Fitting a nanobody to FliL

A phenylalanine on one strand of FliL, a flagellar protein from Glaciecola sp., offers a broad aromatic face to the nanobody followed here. The structures and binding changes all come from a model evaluating predicted interfaces, not from measurement.

The target sequence is: MELSMRLLFISLCTCLCLFHANPSLAEDEPAPVGYLSLDPEIVTNYVTGNSSRIGFLRIAIELMVSDLAMIPEAEHHLPLMRAVIIDVIGKKDEAQIKSLTGREALRLDILKELRMALKSELGEDVIKDLFFTKYLYNT

The starting nanobody is: QVQLQESGGGLVQAGGSLRLSCKASGISVSEHIVTWYRQAPGKERELVALILDIGITYTVDSVKGRFTISRDNVQNTVYLEMNNLKPEDTAVYYCNAKLWNEDPEYWGQGTQVTVSS

Backbone model:
Amino acid sequence: MELSMRLLFISLCTCLCLFHANPSLAEDEPAPVGYLSLDPEIVTNYVTGNSSRIGFLRIAIELMVSDLAMIPEAEHHLPLMRAVIIDVIGKKDEAQIKSLTGREALRLDILKELRMALKSELGEDVIKDLFFTKYLYNT
Amino acid sequence: QVQLQESGGGLVQAGGSLRLSCKASGISVSEHIVTWYRQAPGKERELVALILDIGITYTVDSVKGRFTISRDNVQNTVYLEMNNLKPEDTAVYYCNAKLWNEDPEYWGQGTQVTVSS
């Protein structure tokens, strides 16, 4: 008899815990992500070591914006974002630009700096991810 | 087969002008990075000017304001306009074409520029 009441009580608590978790479902419609291309392509210099040569990096970037509704706000800050990207690239050397590991590190550094810059301007995280859709270099 | 043909070199007095041409066949200059190099006797080959496939140009400081690189896509030719020439500009001038990220590059045979003092 006591075992049956304990099982019933445990079952009832489990149902209540499921109902108590429902407040988190008030956000069960996540905002759809949006994509923003940084047009035109970015072409800028990079350091080629102690050589007298000049390196050029040509990239096309697509941003994943965490909320599609924020695309107009992100577009408003395109000049800021371009300046941030150029600054990050300008700190890289040839080995960092040309290696696969360096390319991924550059992507993550740009993403970090863009998220910080837009959070400072807009008060929230707007950029979810960043992709190179073109990555060309020349020395 | 790919060929780059330089022309327009010669002997000129200091302060004079020349226009070098790099005519391409087998490739399109509009799809390549085209660079002018020069090499004086006993010196290493050095970059002078380039034009990117997207049309951006770069000219080294030592010739900036005197040399201008340009491109004619219809004639498939890249030019180097050289003004206010100095004896230090005396060299063989070479045209080079290459793609982004990439190994195949093409060289012309060179054209001699001699600037007398």

Numbering runs sequentially along each chain, without an antibody scheme. That phenylalanine is the target's Phe56, and the binder's CDR2 meets it with Leu50, Leu52 and Tyr58. From CDR3, Trp100 lies across target Phe56, Arg58 and Leu136 through Asn138, while Asn101 hydrogen bonds to the backbone of target Tyr135 and Tyr137. Each trial mutates the template, meaning the best design so far.

The first trial changes proline 104 to glutamate in CDR3, and the variant is predicted to bind better. Neither side chain touches the target consistently, so the contacts do not explain the gain. Removing proline may let the loop settle differently. Glu104 joins the template.

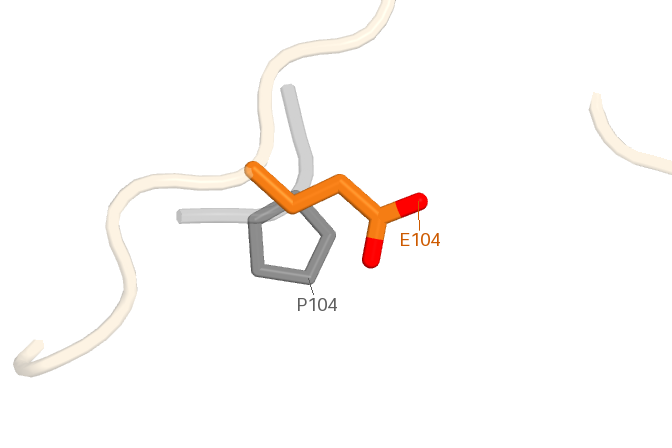
Proline 104 to glutamate, with the old binder overlaid on the new pose, old side chain gray and new orange; target residues, blue in these close-ups, are too distant to appear. These views use one predicted model apiece and draw its polar contacts as dashes; the discussion ignores those that don't recur across predictions.

Next come leucine 52 to valine, isoleucine 54 to serine, leucine 99 to phenylalanine and aspartate 103 to serine. Predicted affinity drops sharply, and the model cannot place the binder reliably. In the template, Leu52 rests on target Phe56 and Ile54 on target Arg58, while the other two only graze the target. Shrinking both CDR2 side chains may remove needed hydrophobic surface.

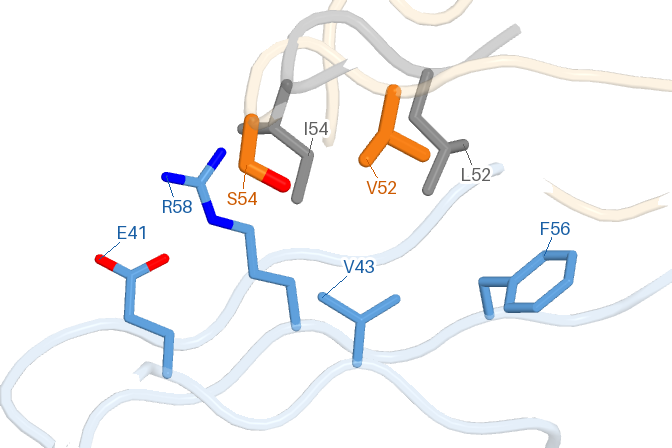
Isoleucine 54 to serine and leucine 52 to valine, with target Glu41, Val43, Phe56 and Arg58.

A binder carrying isoleucine 33 to leucine, tyrosine 58 to tryptophan, lysine 98 to glutamine and asparagine 101 to leucine falls far short of the template in predicted binding. Leu33 in CDR1 loosens against target Asn138, Trp58 shifts from target Ile54 to Phe56, and Gln98 loses lysine's hydrogen bond to the target's Thr139 backbone. Leu101 keeps its backbone pairing with target Tyr137, but its hydrocarbon side chain cannot make asparagine's hydrogen bonds. New bonds to Thr139 from binder Glu102 and Asp103 apparently do not compensate.

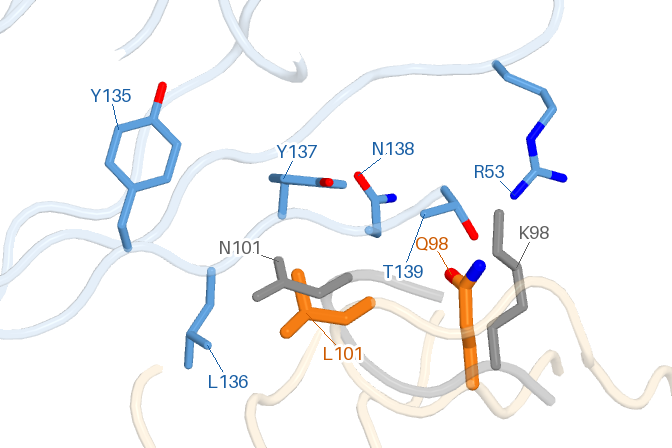
Asparagine 101 to leucine and lysine 98 to glutamine, with target Arg53 and Tyr135 through Thr139.

If the template takes lysine 98 to asparagine and leucine 99 to glycine, it is expected to bind much less strongly. The contacts give little warning: Asn98 keeps the bond to target Thr139 and removes a positive charge near target Arg53, and Gly99 adds a backbone bond to target Asn138. Glycine may leave CDR3 too flexible.

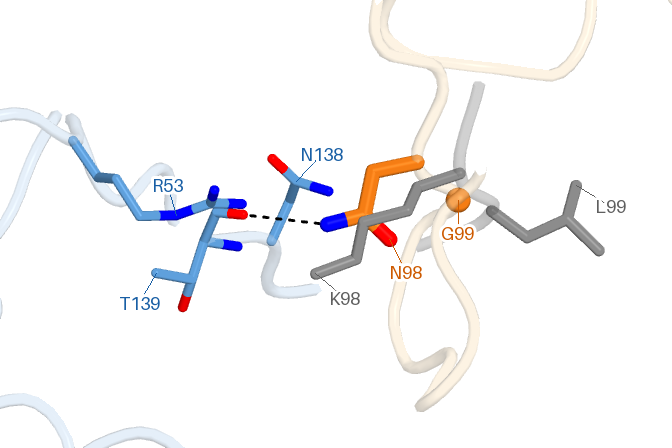
Lysine 98 to asparagine and leucine 99 to glycine, with target Arg53, Asn138 and Thr139.

The variant with lysine 98 to serine and tryptophan 100 to aspartate is likely to bind far less avidly, and has no dependable modelled position. Tryptophan's large ring system bridges the target's Phe56 strand and Tyr137 strand, which a small, charged aspartate could hardly do. Serine may also be too short to reach target Thr139.

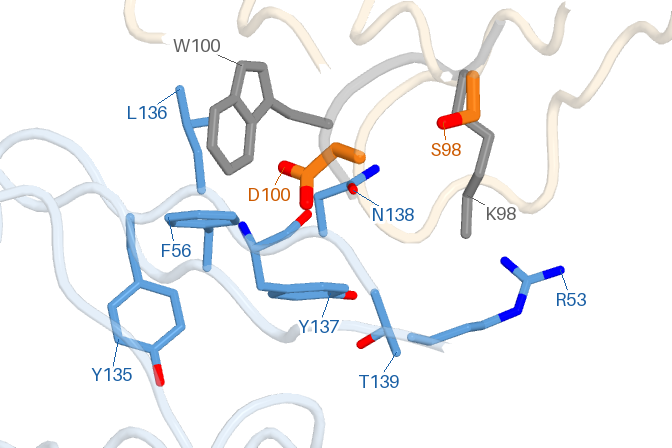
Tryptophan 100 to aspartate and lysine 98 to serine, overlaid on the earlier pose, with target Arg53, Phe56 and Tyr135 through Thr139.

Once leucine 52 to lysine and aspartate 53 to serine are introduced, the predicted interaction weakens greatly, and the docking becomes uncertain. Binder Asp53 forms a salt bridge with target Arg58 that neutral serine cannot replace. Lysine also puts a charge where leucine covered target Phe56, so either mutation could be responsible.

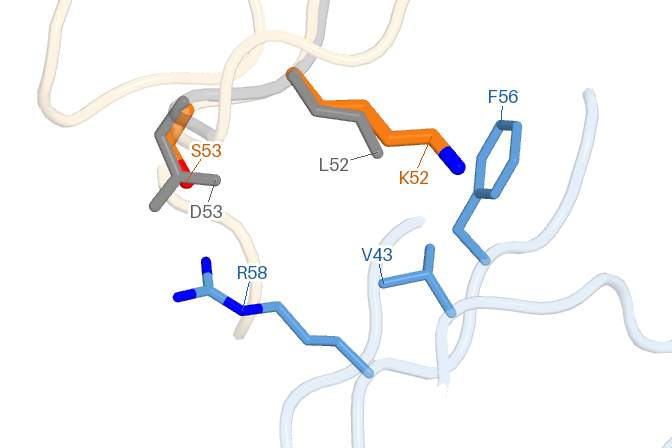
Leucine 52 to lysine and aspartate 53 to serine, overlaid on the earlier pose, with target Val43, Phe56 and Arg58.

With leucine 50 to methionine, leucine 52 to glycine, tryptophan 100 to tyrosine and asparagine 101 to threonine, the modelled interface binds far worse. No convincing arrangement emerges. The first three positions all pack against target Phe56 in the template, and glycine and tyrosine offer less surface, probably leaving that ring poorly covered.

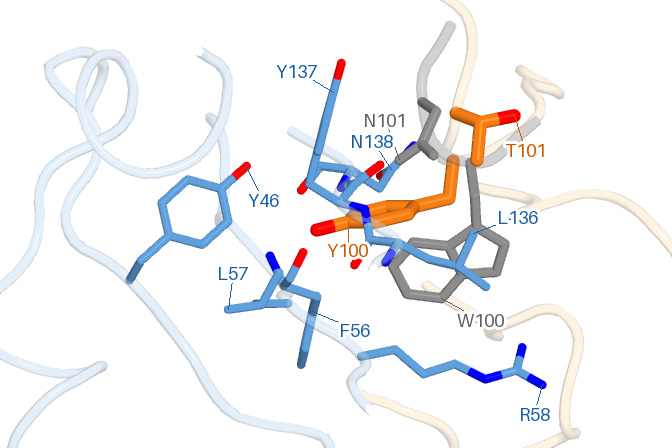
Tryptophan 100 to tyrosine and asparagine 101 to threonine, overlaid on the earlier pose, with target Phe56, Arg58 and Leu136 through Asn138.

For isoleucine 56 to serine with tyrosine 58 to leucine, predicted affinity goes down. Binder Ile56 makes a hydrophobic contact with target Val43 that the small, polar serine gives up. Leu58 moves from target Ile54 to Phe56 while framework Leu47 picks up Ile54, so the abandoned valine seems the likelier cost.

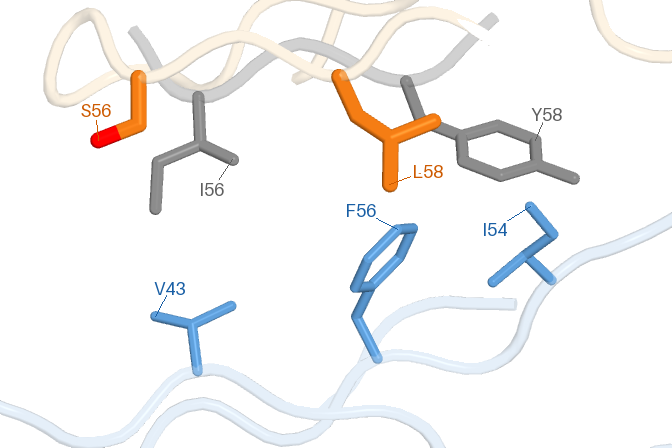
Tyrosine 58 to leucine and isoleucine 56 to serine, with target Val43, Ile54 and Phe56.

Another trial combines serine 28 to threonine, tyrosine 58 to phenylalanine, lysine 98 to asparagine and aspartate 103 to glutamate, and it underperforms the template in predicted binding. Thr28 and Glu103 make no lasting target contact, and Phe58 covers both target Ile54 and Phe56. Asn98 bonds to target Asn138 in place of Thr139. Both Asn98 variants lose ground, hinting that lysine matters, though neither isolates it.

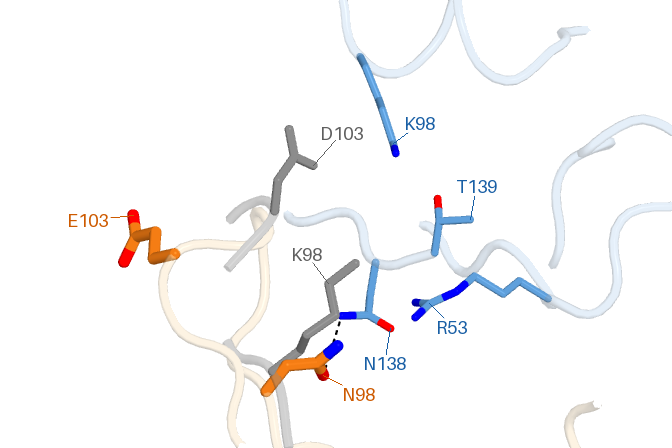
Lysine 98 to asparagine and aspartate 103 to glutamate, with target Arg53, Lys98, Asn138 and Thr139.

Given serine 28 to threonine, leucine 50 to isoleucine, threonine 57 to isoleucine and tyrosine 58 to glutamate, the binder is predicted to bind more strongly. Positions 28 and 57 stay off the target. Ile50 keeps a hydrophobic side chain on target Phe56, Glu58 moves from target Ile54 to Phe56, and binder Leu47 takes up Ile54. Similar shifts appear in variants that lose, so they cannot alone explain the gain. All four mutations enter the template.

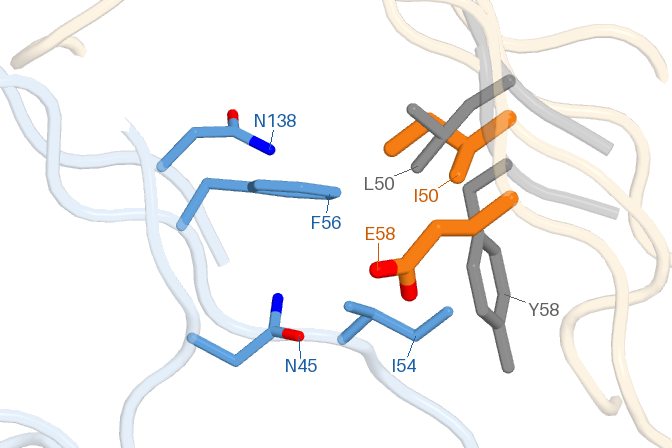
Tyrosine 58 to glutamate and leucine 50 to isoleucine, with target Asn45, Ile54, Phe56 and Asn138.

The variant with isoleucine 33 to asparagine, lysine 98 to serine, leucine 99 to glutamine and asparagine 101 to isoleucine is likely to bind much less avidly. The model finds no trustworthy fit. In the template, Ile33 and Lys98 lean on target Asn138 and Asn101 bonds to the backbone beside it, so the grip on the target's C-terminal stretch probably suffers at several points.

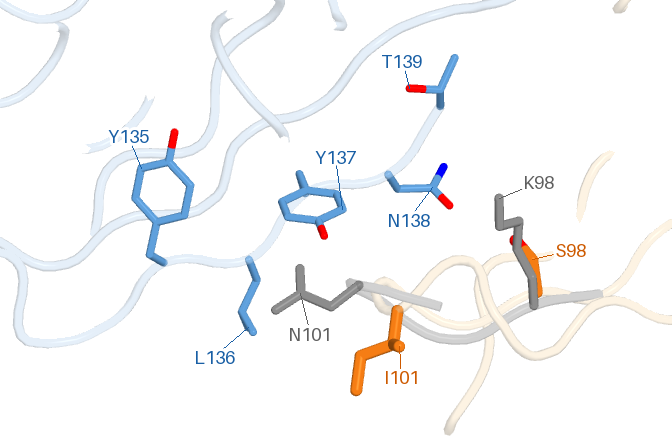
Asparagine 101 to isoleucine and lysine 98 to serine, overlaid on the earlier pose, with target Tyr135 through Thr139.

After isoleucine 33 to valine, isoleucine 50 to lysine, lysine 98 to arginine and asparagine 101 to serine, the computed interaction weakens substantially. Val33 still meets target Asn138. Lys50 leaves target Phe56, bonding to Asn138 and Thr139 but bringing positive charge near target Arg53. Arg98 loses the bond to target Thr139, and the shorter Ser101 holds target Tyr137 but misses Tyr135. Binder Leu47 also loses its backbone pairing with target Ser52.

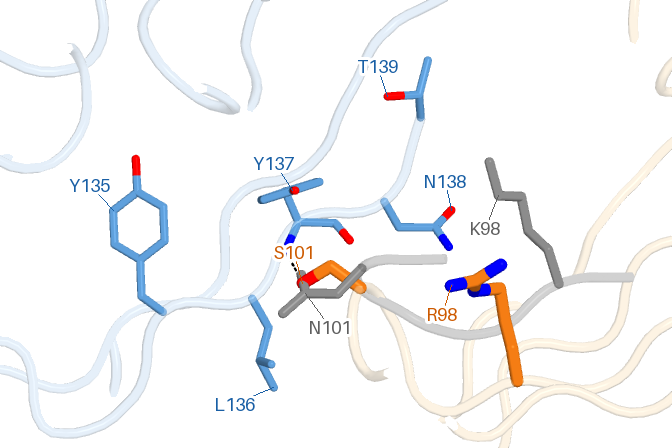
Asparagine 101 to serine and lysine 98 to arginine, with target Tyr135 through Thr139.

For aspartate 53 to threonine, isoleucine 54 to threonine, leucine 99 to isoleucine and asparagine 101 to histidine, the interface is predicted to bind far worse, with no reliable orientation. The threonines replace both the charge and the hydrophobic bulk that meet target Arg58. Histidine can hydrogen bond, but its ring may not reproduce asparagine's geometry.

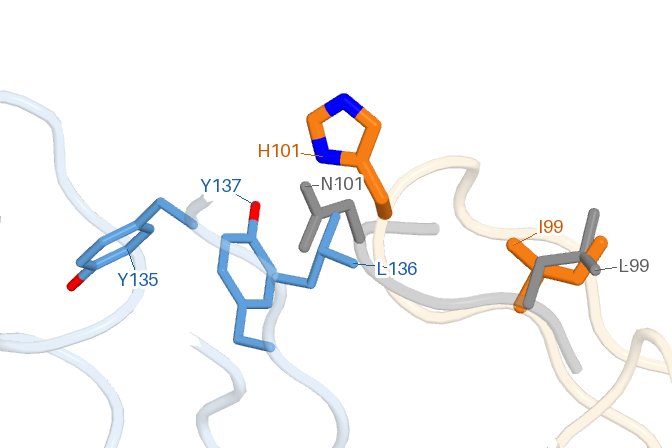
Asparagine 101 to histidine and leucine 99 to isoleucine, overlaid on the earlier pose, with target Tyr135, Leu136 and Tyr137.

With isoleucine 33 to serine, isoleucine 50 to alanine, leucine 52 to valine and isoleucine 54 to glutamine, predicted affinity falls steeply. Ala50 and Val52 still reach target Phe56, but with smaller side chains, and Ser33 only brushes target Asn138. Gln54 leaves target Arg58 for Glu41. Binder hydrogen bonds to target Ser52 and Thr139 disappear, and a new salt bridge from binder Glu105 to target Arg53 does not rescue the result.

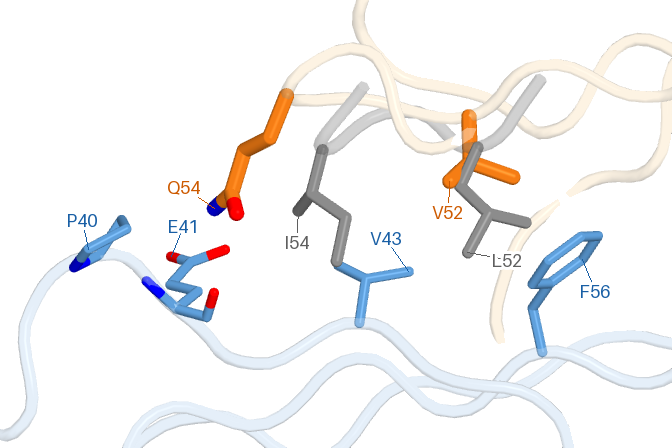
Isoleucine 54 to glutamine and leucine 52 to valine, with the old binder overlaid on the new pose, beside target Pro40, Glu41, Val43 and Phe56.

A binder carrying valine 34 to isoleucine and aspartate 103 to glutamate outperforms the template in predicted binding. Position 34 stays clear of the target. Glu103, one carbon longer than the aspartate that made no stable contact, forms a salt bridge with the target's own Lys98, on a helix. Binder Glu105 also pairs with target Arg53. These charge pairs plausibly help, although Glu103 made no such bridge in its earlier trial, so its reach seems to depend on context. Both mutations are kept.

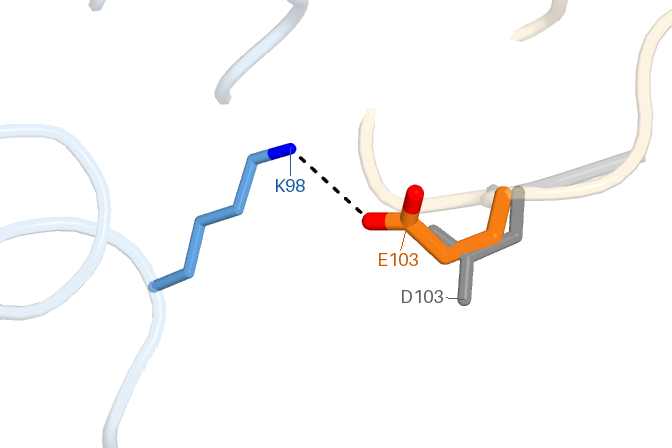
Aspartate 103 to glutamate, with target Lys98.

This is the best design overall, with a confidently modelled interface and predicted binding far better than the start. It carries Thr28, Ile34, Ile50, Ile57, Glu58, Glu103 and Glu104.

The final sequence is: QVQLQESGGGLVQAGGSLRLSCKASGITVSEHIITWYRQAPGKERELVAIILDIGIIETVDSVKGRFTISRDNVQNTVYLEMNNLKPEDTAVYYCNAKLWNEEEEYWGQGTQVTVSS

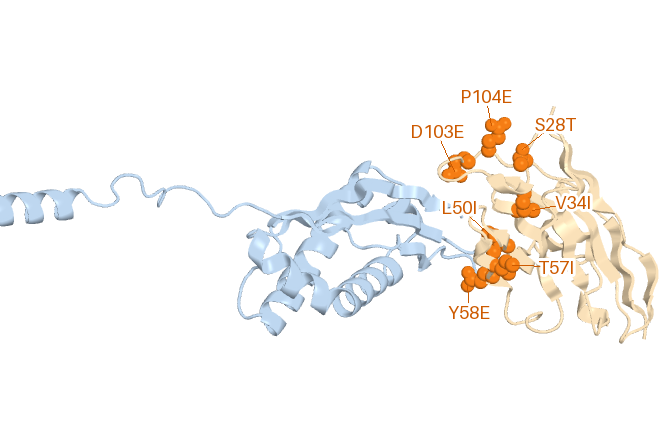
The final complex, target pale blue and binder pale orange, with side chains that differ from the start as orange spheres.

The predictions favor covering target Phe56 with substantial hydrophobic side chains at binder positions 50 and 52 and tryptophan at 100, with isoleucines at 33, 54 and 56 meeting target Asn138, Arg58 and Val43. Binder position 58 need not be aromatic. The target's exposed backbone from Tyr135 to Thr139 suits binder Asn101 and Lys98, and its positive residues suit acids: Asp53 for Arg58, Glu103 for Lys98 and Glu105 for Arg53. Most mutations were tried in groups, so individual assignments remain inferences, but the predictions argue against shrinking the hydrophobic core, placing lysine against Phe56, or replacing the binder's Asp53, Lys98, Trp100 or Asn101.